The starting design is an antibody Fv modelled against BamE, an outer membrane protein assembly factor from Cytophagales.

Target: MKIIKNSFWVVALFLSLIGCTSAPDRIGDLDLKKWRSDRGGCEGIRKNQLADFKKIESQLLNKHIDEVGQLLGRPDIHQLGGRDQKFYVYFFEKGTHCTDITKKSEGQKVILRFNAIGYLAEVTHQTKPL

Starting design: VH: EVQLVQSGAEVKKPGSSVKVSCKASGYTSTLHKIHWVRQAPGQSLEWIGYINPKKGKTDYNQKFKNRATLTVDNPTNTAYMELSSLRSEDTAFYYCVNMRTNKDYWGQGTLVTVSS VL: DIQLTQSPSTLSASVGDRVTITCRASESLGDYLVSDATWFQQKPGKAPKLLMYASSNLRSGVPSRFSGSGSGTEFTLTISSLQPDDFATYYCQQLFTAPISFGQGTKVEVK

Backbone model:
Amino acid sequence: MKIIKNSFWVVALFLSLIGCTSAPDRIGDLDLKKWRSDRGGCEGIRKNQLADFKKIESQLLNKHIDEVGQLLGRPDIHQLGGRDQKFYVYFFEKGTHCTDITKKSEGQKVILRFNAIGYLAEVTHQTKPL
Amino acid sequence: EVQLVQSGAEVKKPGSSVKVSCKASGYTSTLHKIHWVRQAPGQSLEWIGYINPKKGKTDYNQKFKNRATLTVDNPTNTAYMELSSLRSEDTAFYYCVNMRTNKDYWGQGTLVTVSS
Amino acid sequence: DIQLTQSPSTLSASVGDRVTITCRASESLGDYLVSDATWFQQKPGKAPKLLMYASSNLRSGVPSRFSGSGSGTEFTLTISSLQPDDFATYYCQQLFTAPISFGQGTKVEVK
Repeated sequence: MKIIKNSFWVVALFLSLIGCTSAPDRIGDLDLKKWRSDRGGCEGIRKNQLADFKKIESQLLNKHIDEVGQLLGRPDIHQLGGRDQKFYVYFFEKGTHCTDITKKSEGQKVILRFNAIGYLAEVTHQTKPL
Repeated sequence: EVQLVQSGAEVKKPGSSVKVSCKASGYTSTLHKIHWVRQAPGQSLEWIGYINPKKGKTDYNQKFKNRATLTVDNPTNTAYMELSSLRSEDTAFYYCVNMRTNKDYWGQGTLVTVSS
Repeated sequence: DIQLTQSPSTLSASVGDRVTITCRASESLGDYLVSDATWFQQKPGKAPKLLMYASSNLRSGVPSRFSGSGSGTEFTLTISSLQPDDFATYYCQQLFTAPISFGQGTKVEVK
């Protein structure tokens, strides 16, 4: 009886902790904890994650912008496009944006476009200054 | 997989209202965003609006904002579209749709006929 | 509001023909990163079925004879070799801004 009560409280606490940490630590081979820790690609971690990111891109399709933000963390650039379009930009590479966010950067980056109903619609990789 | 089952055809008089139901089924416990689209016989599709059942949030095509009401009953996983002040031009098939970027789940459609 | 105009409205074709349908938006559907036309197929008595999204991407299970392209104000759907199952009405849709809008449709019918 007491042992079952203690196990019940531990299980309840454990289930509560699981619910509070709903964001996964990984998608395929992409380590999301390391990804989120390297804001702007400025610590050199995201540079090594480009191939793993490309492998999971199709899994991000049809996800709502809130879910993508939970998985990948705050975008390095959050740009409102024309009308109802939204763009999340994540840098893989260190660049001028790491020392001066107001300057366009040629670092390798991914641009995620969300459509008017709030779902990821396109993924674009580029080095064009942004 | 999501299946959307709509209420049956309705015949209405001008000036009255209609309420079309859309019951979601499948292994999801939460009704996702439901869009409502209509199609007059032989004509194109027209977006009415959507409802997000988690937050009760709606967005309407301005054309319908004063006449259309989108609601949801979460315990039954059922969405509703009510259209008031009916006119003959409102004669159409009314669809509920779970619409995303590359996934679409359509109800079977509900014919609403408005005639005197 | 964005109007979508399809051309042609009706197209008579034979099995094996190359078919091209154009969708023109009344205003640009965004800047250089936006390519947001969606295409649906509808057969009589049935709800529409998604074929393509973001201008050029096939929905899973759609035959590779379907292709799409375009940006800005002009988008195309091409069927490289028309099959019996492809006689239907095709609609474009924009997901650029609310209200979401559709083209008036292109009926592809037997010649």

Binder residues carry H: for the heavy chain or L: for the light chain, target residues have no prefix, and numbering runs sequentially along each chain. Every structure and binding effect here is inferred by computation, not observed.

CDR-L3 lies along the target's G82 to Q85 stretch and reaches A116 and I117, while CDR-H3 sits by N62, N115 and Y119. CDR-L1 forms two salt bridges, L:E27 with R83 and L:D36 with R113. Each mutant is made from and compared with the reference, the best design so far.

## Mutant 1

Q: In CDR-L3, L:F96 rests on G82, R83 and Q85, while L:T97 touches R83 and hydrogen-bonds to D84. Do F to L at position 96 and T to L at position 97 leave predicted affinity intact?

A: Yes, it is about the same, and the reference stays. The pose shifts, leaving L:L96 with only glancing contacts and L:L97 against R83 and Q85. New bonds from H:K33 and H:Y50 to D84 may offset those lost elsewhere.

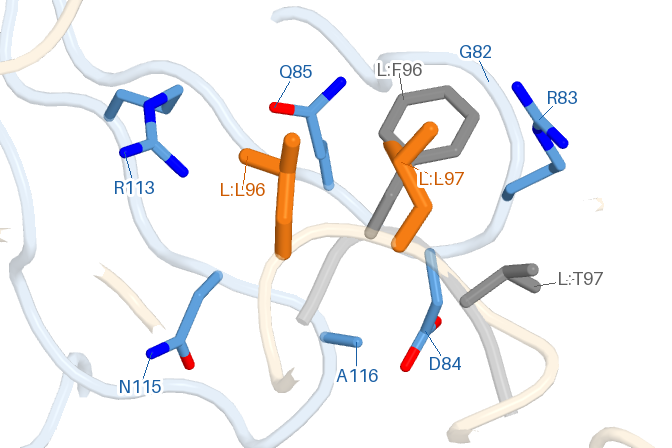
F to L at L:96 and T to L at L:97 near G82 to Q85, with old side chains gray, new ones orange and target residues blue. Here and below, any dashes link polar atoms that lie close in one sampled model; the description keeps to bonds found in a majority of the models.

## Mutant 2

Q: The same pair lines R83 to Q85. What is your call on F to P at position 96 with T to Q at position 97: keep, cut or indifferent?

A: Cut; predicted binding is far worse, and no reliable pose emerges. Proline restricts the backbone and may distort the loop, but either change could be responsible.

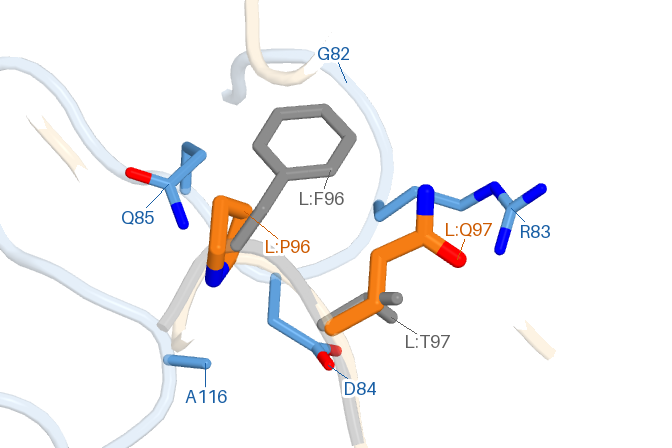
F to P at L:96 and T to Q at L:97, overlaid on the reference pose near R83, D84 and Q85.

## Mutant 3

Q: The framework residue L:Y53 leans on L61. What does Y to M at position 53 do to binding?

A: It greatly impairs predicted binding, leaving the placement uncertain. A flexible methionine may be unable to replace the ring's support for L61 or for neighboring binder loops.

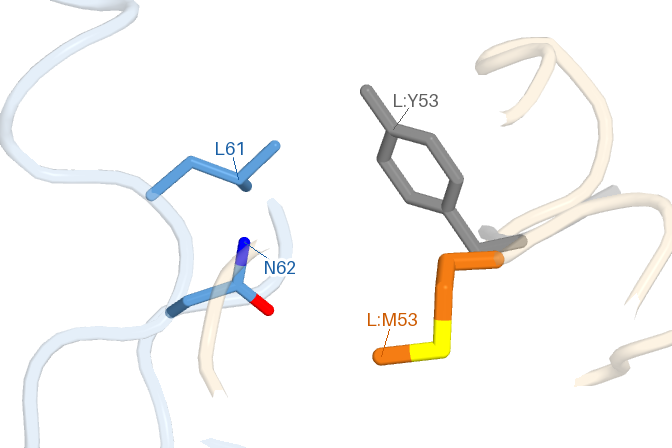
Y to M at L:53, overlaid on the reference pose beside L61 and N62.

## Mutant 4

Q: L:I100 in CDR-L3 nestles against I117. Does binding rise after I to D at position 100?

A: No, it is predicted to fall sharply, with no dependable pose. Putting a charge against a hydrophobic side chain probably costs water contacts without supplying a partner.

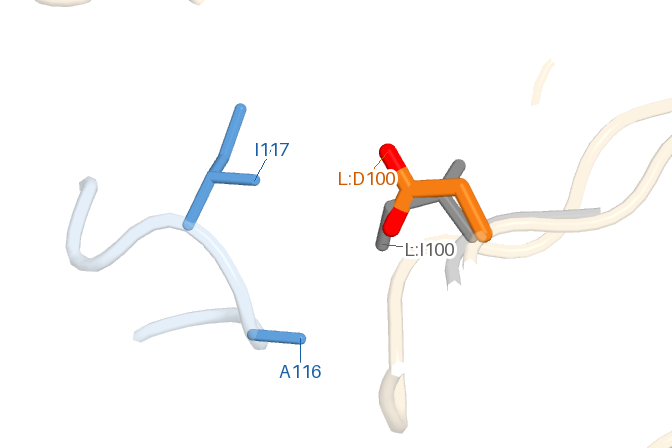
D replacing I at L:100, overlaid on the reference pose near A116 and I117.

## Mutant 5

Q: H:K33 in CDR-H1 hydrogen-bonds to the I117 backbone, and L:A98 in CDR-L3 bonds through its own backbone to D84. Do K to R at H:33 and A to L at L:98 leave affinity intact?

A: Predicted affinity actually increases greatly, making this the reference. H:R33 hydrogen-bonds to H64 and forms a salt bridge with D66. L:L98 keeps its backbone bond and adds packing on D84 and A116, while L:Y32 settles onto Q85, F87 and R113. Both larger side chains plausibly fill the interface better, though neither can be credited alone.

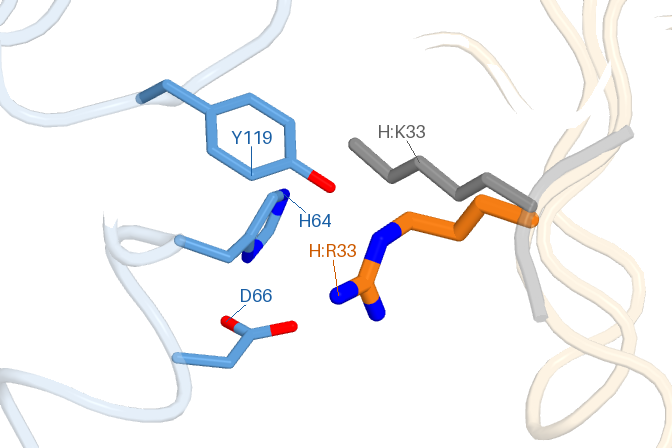
K to R at H:33 near H64, D66 and Y119, with the old binder overlaid on the new pose.

## Mutant 6

Q: H:R100 in CDR-H3 lies against Y119. Keep, cut or indifferent on R to K at position 100?

A: Cut; modelled binding worsens. Lysine touches both Y119 and N62, while H:R33 leaves H64 and D66. The charge is unchanged, so arginine's flat guanidinium group may be what suits the aromatic neighbor.

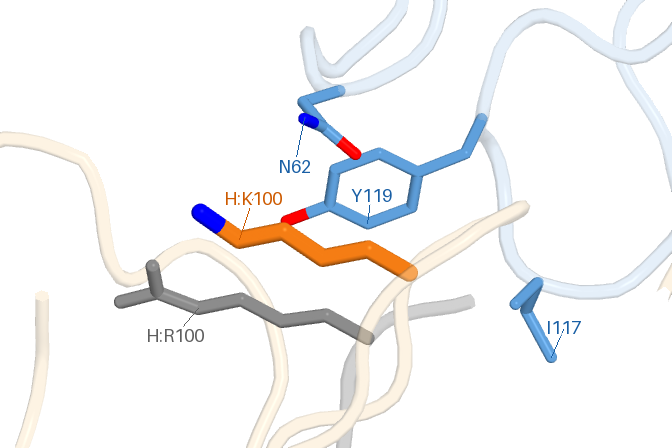
R to K at H:100, with N62, I117 and Y119.

## Mutant 7

Q: Next door, H:T101 now only grazes N115 and Y119. How does T to L at position 101 affect binding?

A: It impairs predicted binding. Leucine gains packing and a backbone hydrogen bond at N62, while L:L33 loses its contact with E122. A small polar residue may fit better between these asparagines, although the contacts do not settle it.

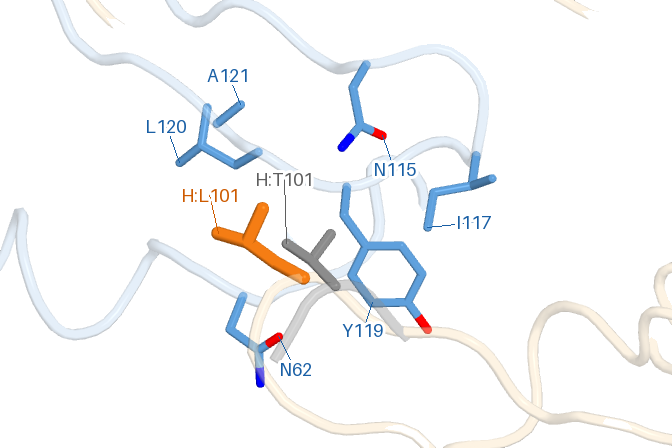
T to L at H:101 among N62, N115 and Y119.

## Mutant 8

Q: H:H32 in CDR-H1 has no lasting target contact, and L:F96 sits on R83 and Q85. Does binding rise after H to Y at H:32 and F to Y at L:96?

A: No, it stays about flat in the prediction, so the reference holds. L:Y96 reproduces the old contacts. H:Y32 reaches H64, D66 and E67, but H:R33 moves from H64 and D66 to A116 and I117, so gains and losses may cancel.

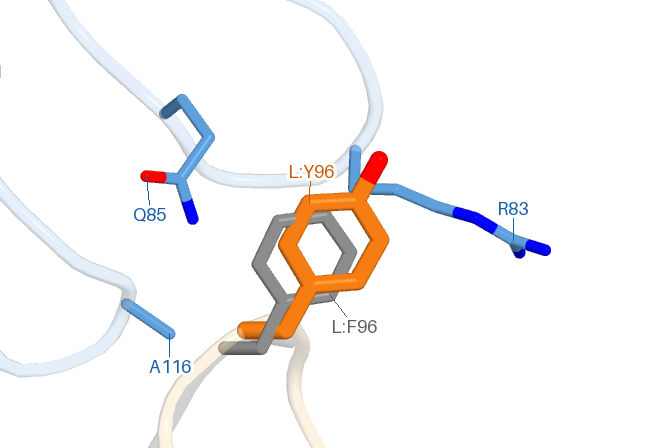
F to Y at L:96, beside R83, Q85 and A116.

## Mutant 9

Q: H:M99 in CDR-H3 brushes I117 and Y119, and L:Y32 in CDR-L1 covers Q85, F87 and R113. Do M to F at H:99 and Y to E at L:32 preserve affinity?

A: No, computed affinity drops. H:F99 gains no firmer contact, and L:E32 scarcely reaches R113 despite its opposite charge. Lost ring packing is a plausible cause, but the two changes are not separated.

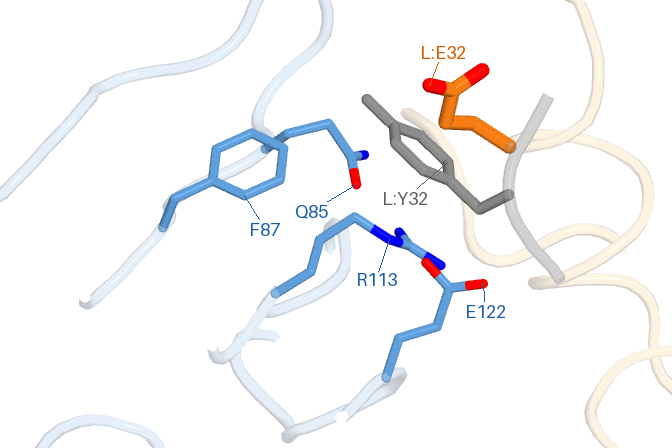
Y to E at L:32, with Q85, F87 and R113.

## Mutant 10

Q: L:T97 still touches R83 and hydrogen-bonds to D84. What is your call on T to L at position 97, this time alone?

A: Keep; predicted binding improves, and this becomes the reference. Leucine only skims R83, D84 and A116, so its own contacts do not explain the gain. Elsewhere, H:H32 meets H64, and H:R33 trades H64 and D66 for A116 and I117. Mutant 1 may have fared differently because it also replaced L:F96 and had a different background.

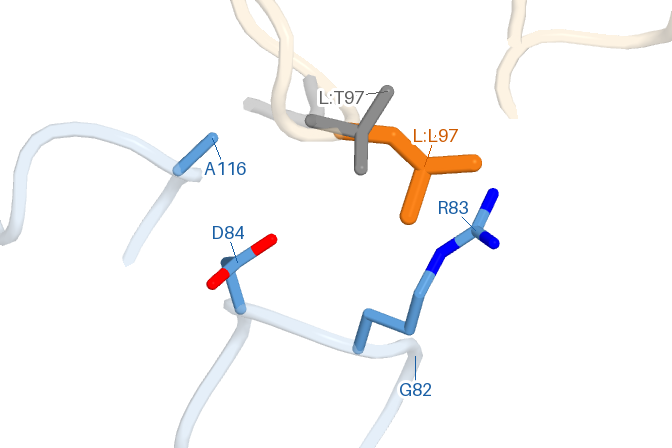
T to L at L:97 near R83, D84 and A116.

## Mutant 11

Q: L:Y32 now rests on F87 and R113. What does Y to F at position 32 do to binding?

A: It weakens modelled binding. The ring keeps both contacts, but L:V34 loses its backbone hydrogen bond to E122. The missing hydroxyl may help position the loop, so a ring alone seems insufficient.

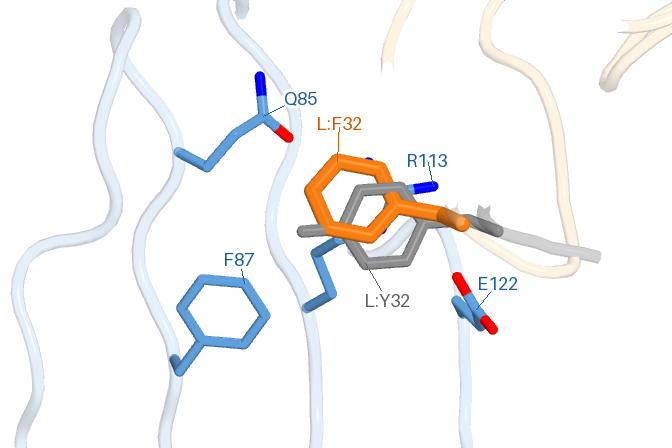
Y to F at L:32, with F87, R113 and E122.

## Mutant 12

Q: L:L33 in CDR-L1 bonds through its backbone to E122. Does binding rise after L to F at position 33?

A: No, it is expected to fall. Phenylalanine keeps the bond and adds packing on E122, while H:R33 swings from A116 and I117 back to H64. The contacts give no clear cause, though a bulky ring may suit this acidic spot poorly.

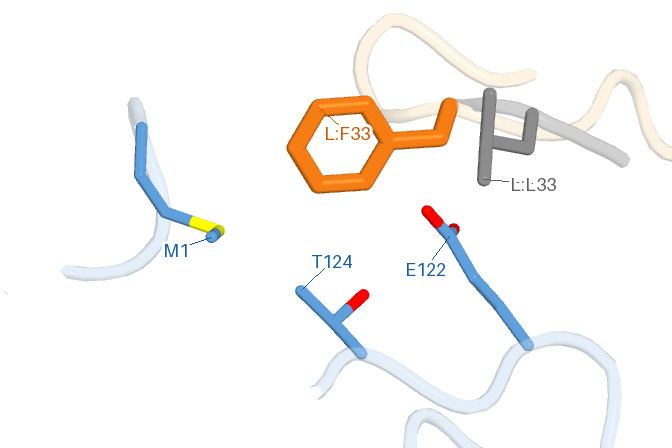
L to F at L:33, beside E122 and T124.

## Mutant 13

Q: H:R33 hydrogen-bonds to the A116 backbone and lies against I117. Does R to L at position 33 leave affinity intact?

A: No, predicted affinity drops steeply. Leucine touches H64 and I117 but loses the hydrogen bond, and H:T101 lets go of N115. Both lysine and arginine can donate bonds to the target here, suggesting that packing alone is not enough.

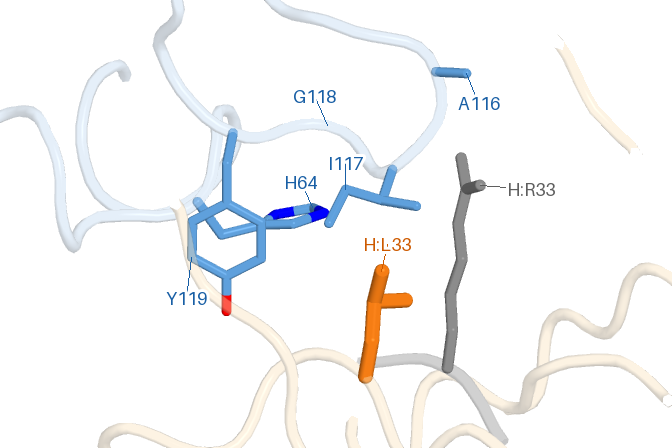
R to L at H:33, with H64, A116 and I117.

## Mutant 14

Q: L:V34 in CDR-L1 sits on E122 and bonds through its backbone to R113 and E122. Keep, cut or indifferent on V to F at position 34?

A: Cut; computed binding is much worse. Phenylalanine retains the R113 bond and the E122 packing but loses the E122 bond. The larger side chain probably pushes the loop out of alignment.

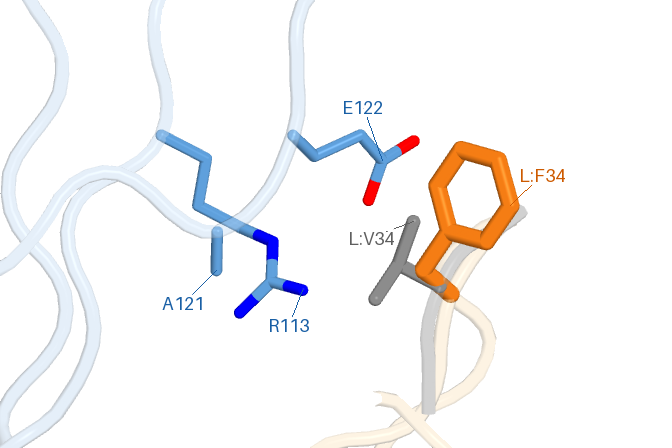
V to F at L:34, near R113, A121 and E122.

## Mutant 15

Q: L:D31 in CDR-L1 makes no consistent contact with the target. What does D to S at position 31 do to binding?

A: It enhances predicted binding, and this becomes the reference. Serine hydrogen-bonds to E122, which the acidic aspartate would probably repel. L:F96 gains R113 and L:L97 gains Q85, although L:Y32 leaves F87 and R113 and L:L33 loses its E122 bond.

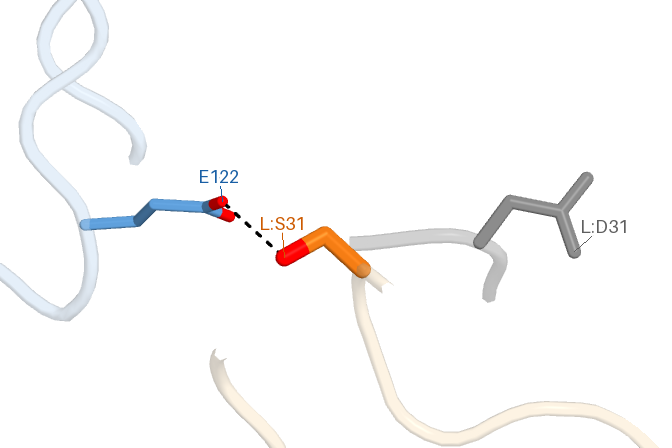
D to S at L:31, beside E122.

## What the target wants

Mutant 15 is the best design overall, predicted to bind far better than the start and with a confidently modelled interface. It carries K to R at H:33, D to S at L:31, T to L at L:97 and A to L at L:98.

Final design: VH: EVQLVQSGAEVKKPGSSVKVSCKASGYTSTLHRIHWVRQAPGQSLEWIGYINPKKGKTDYNQKFKNRATLTVDNPTNTAYMELSSLRSEDTAFYYCVNMRTNKDYWGQGTLVTVSS VL: DIQLTQSPSTLSASVGDRVTITCRASESLGSYLVSDATWFQQKPGKAPKLLMYASSNLRSGVPSRFSGSGSGTEFTLTISSLQPDDFATYYCQQLFLLPISFGQGTKVEVK

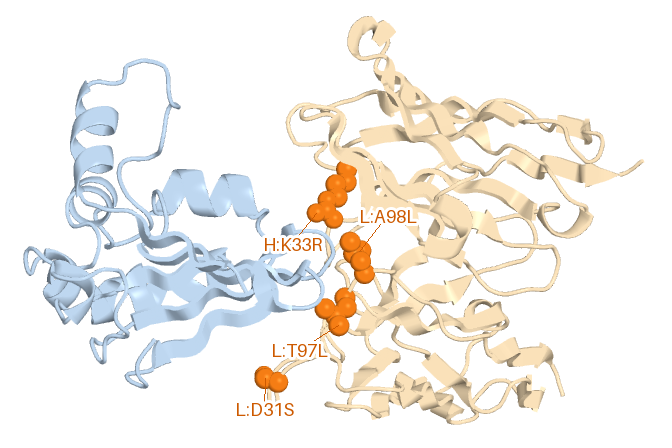
The final complex, with the target pale blue, the binder pale orange and side chains that differ from the start as orange spheres.

The predictions favor close packing around A116 and I117, supplied by H:H35, H:M99, L:L95 and L:L98, together with a long, basic hydrogen-bond donor at H:33. Along R83 to Q85, they favor leucine at L:97 and are compatible with an aromatic ring at L:96. In CDR-H3, they prefer arginine at H:100 against Y119 and threonine at H:101 by N115.

The charged patches pair with opposite charges: L:E27 with R83, L:D36 with R113 and H:K55 with D66, although H:D59 remains close to the like-charged D84. Near E122, a small neutral donor is favored at L:31.

The predictions argue for retaining tyrosine at L:32 and L:53. They argue against bulky rings at L:33 and L:34, an acid at L:31 or L:100, leucine at H:33, and the proline and glutamine pair at L:96 and L:97.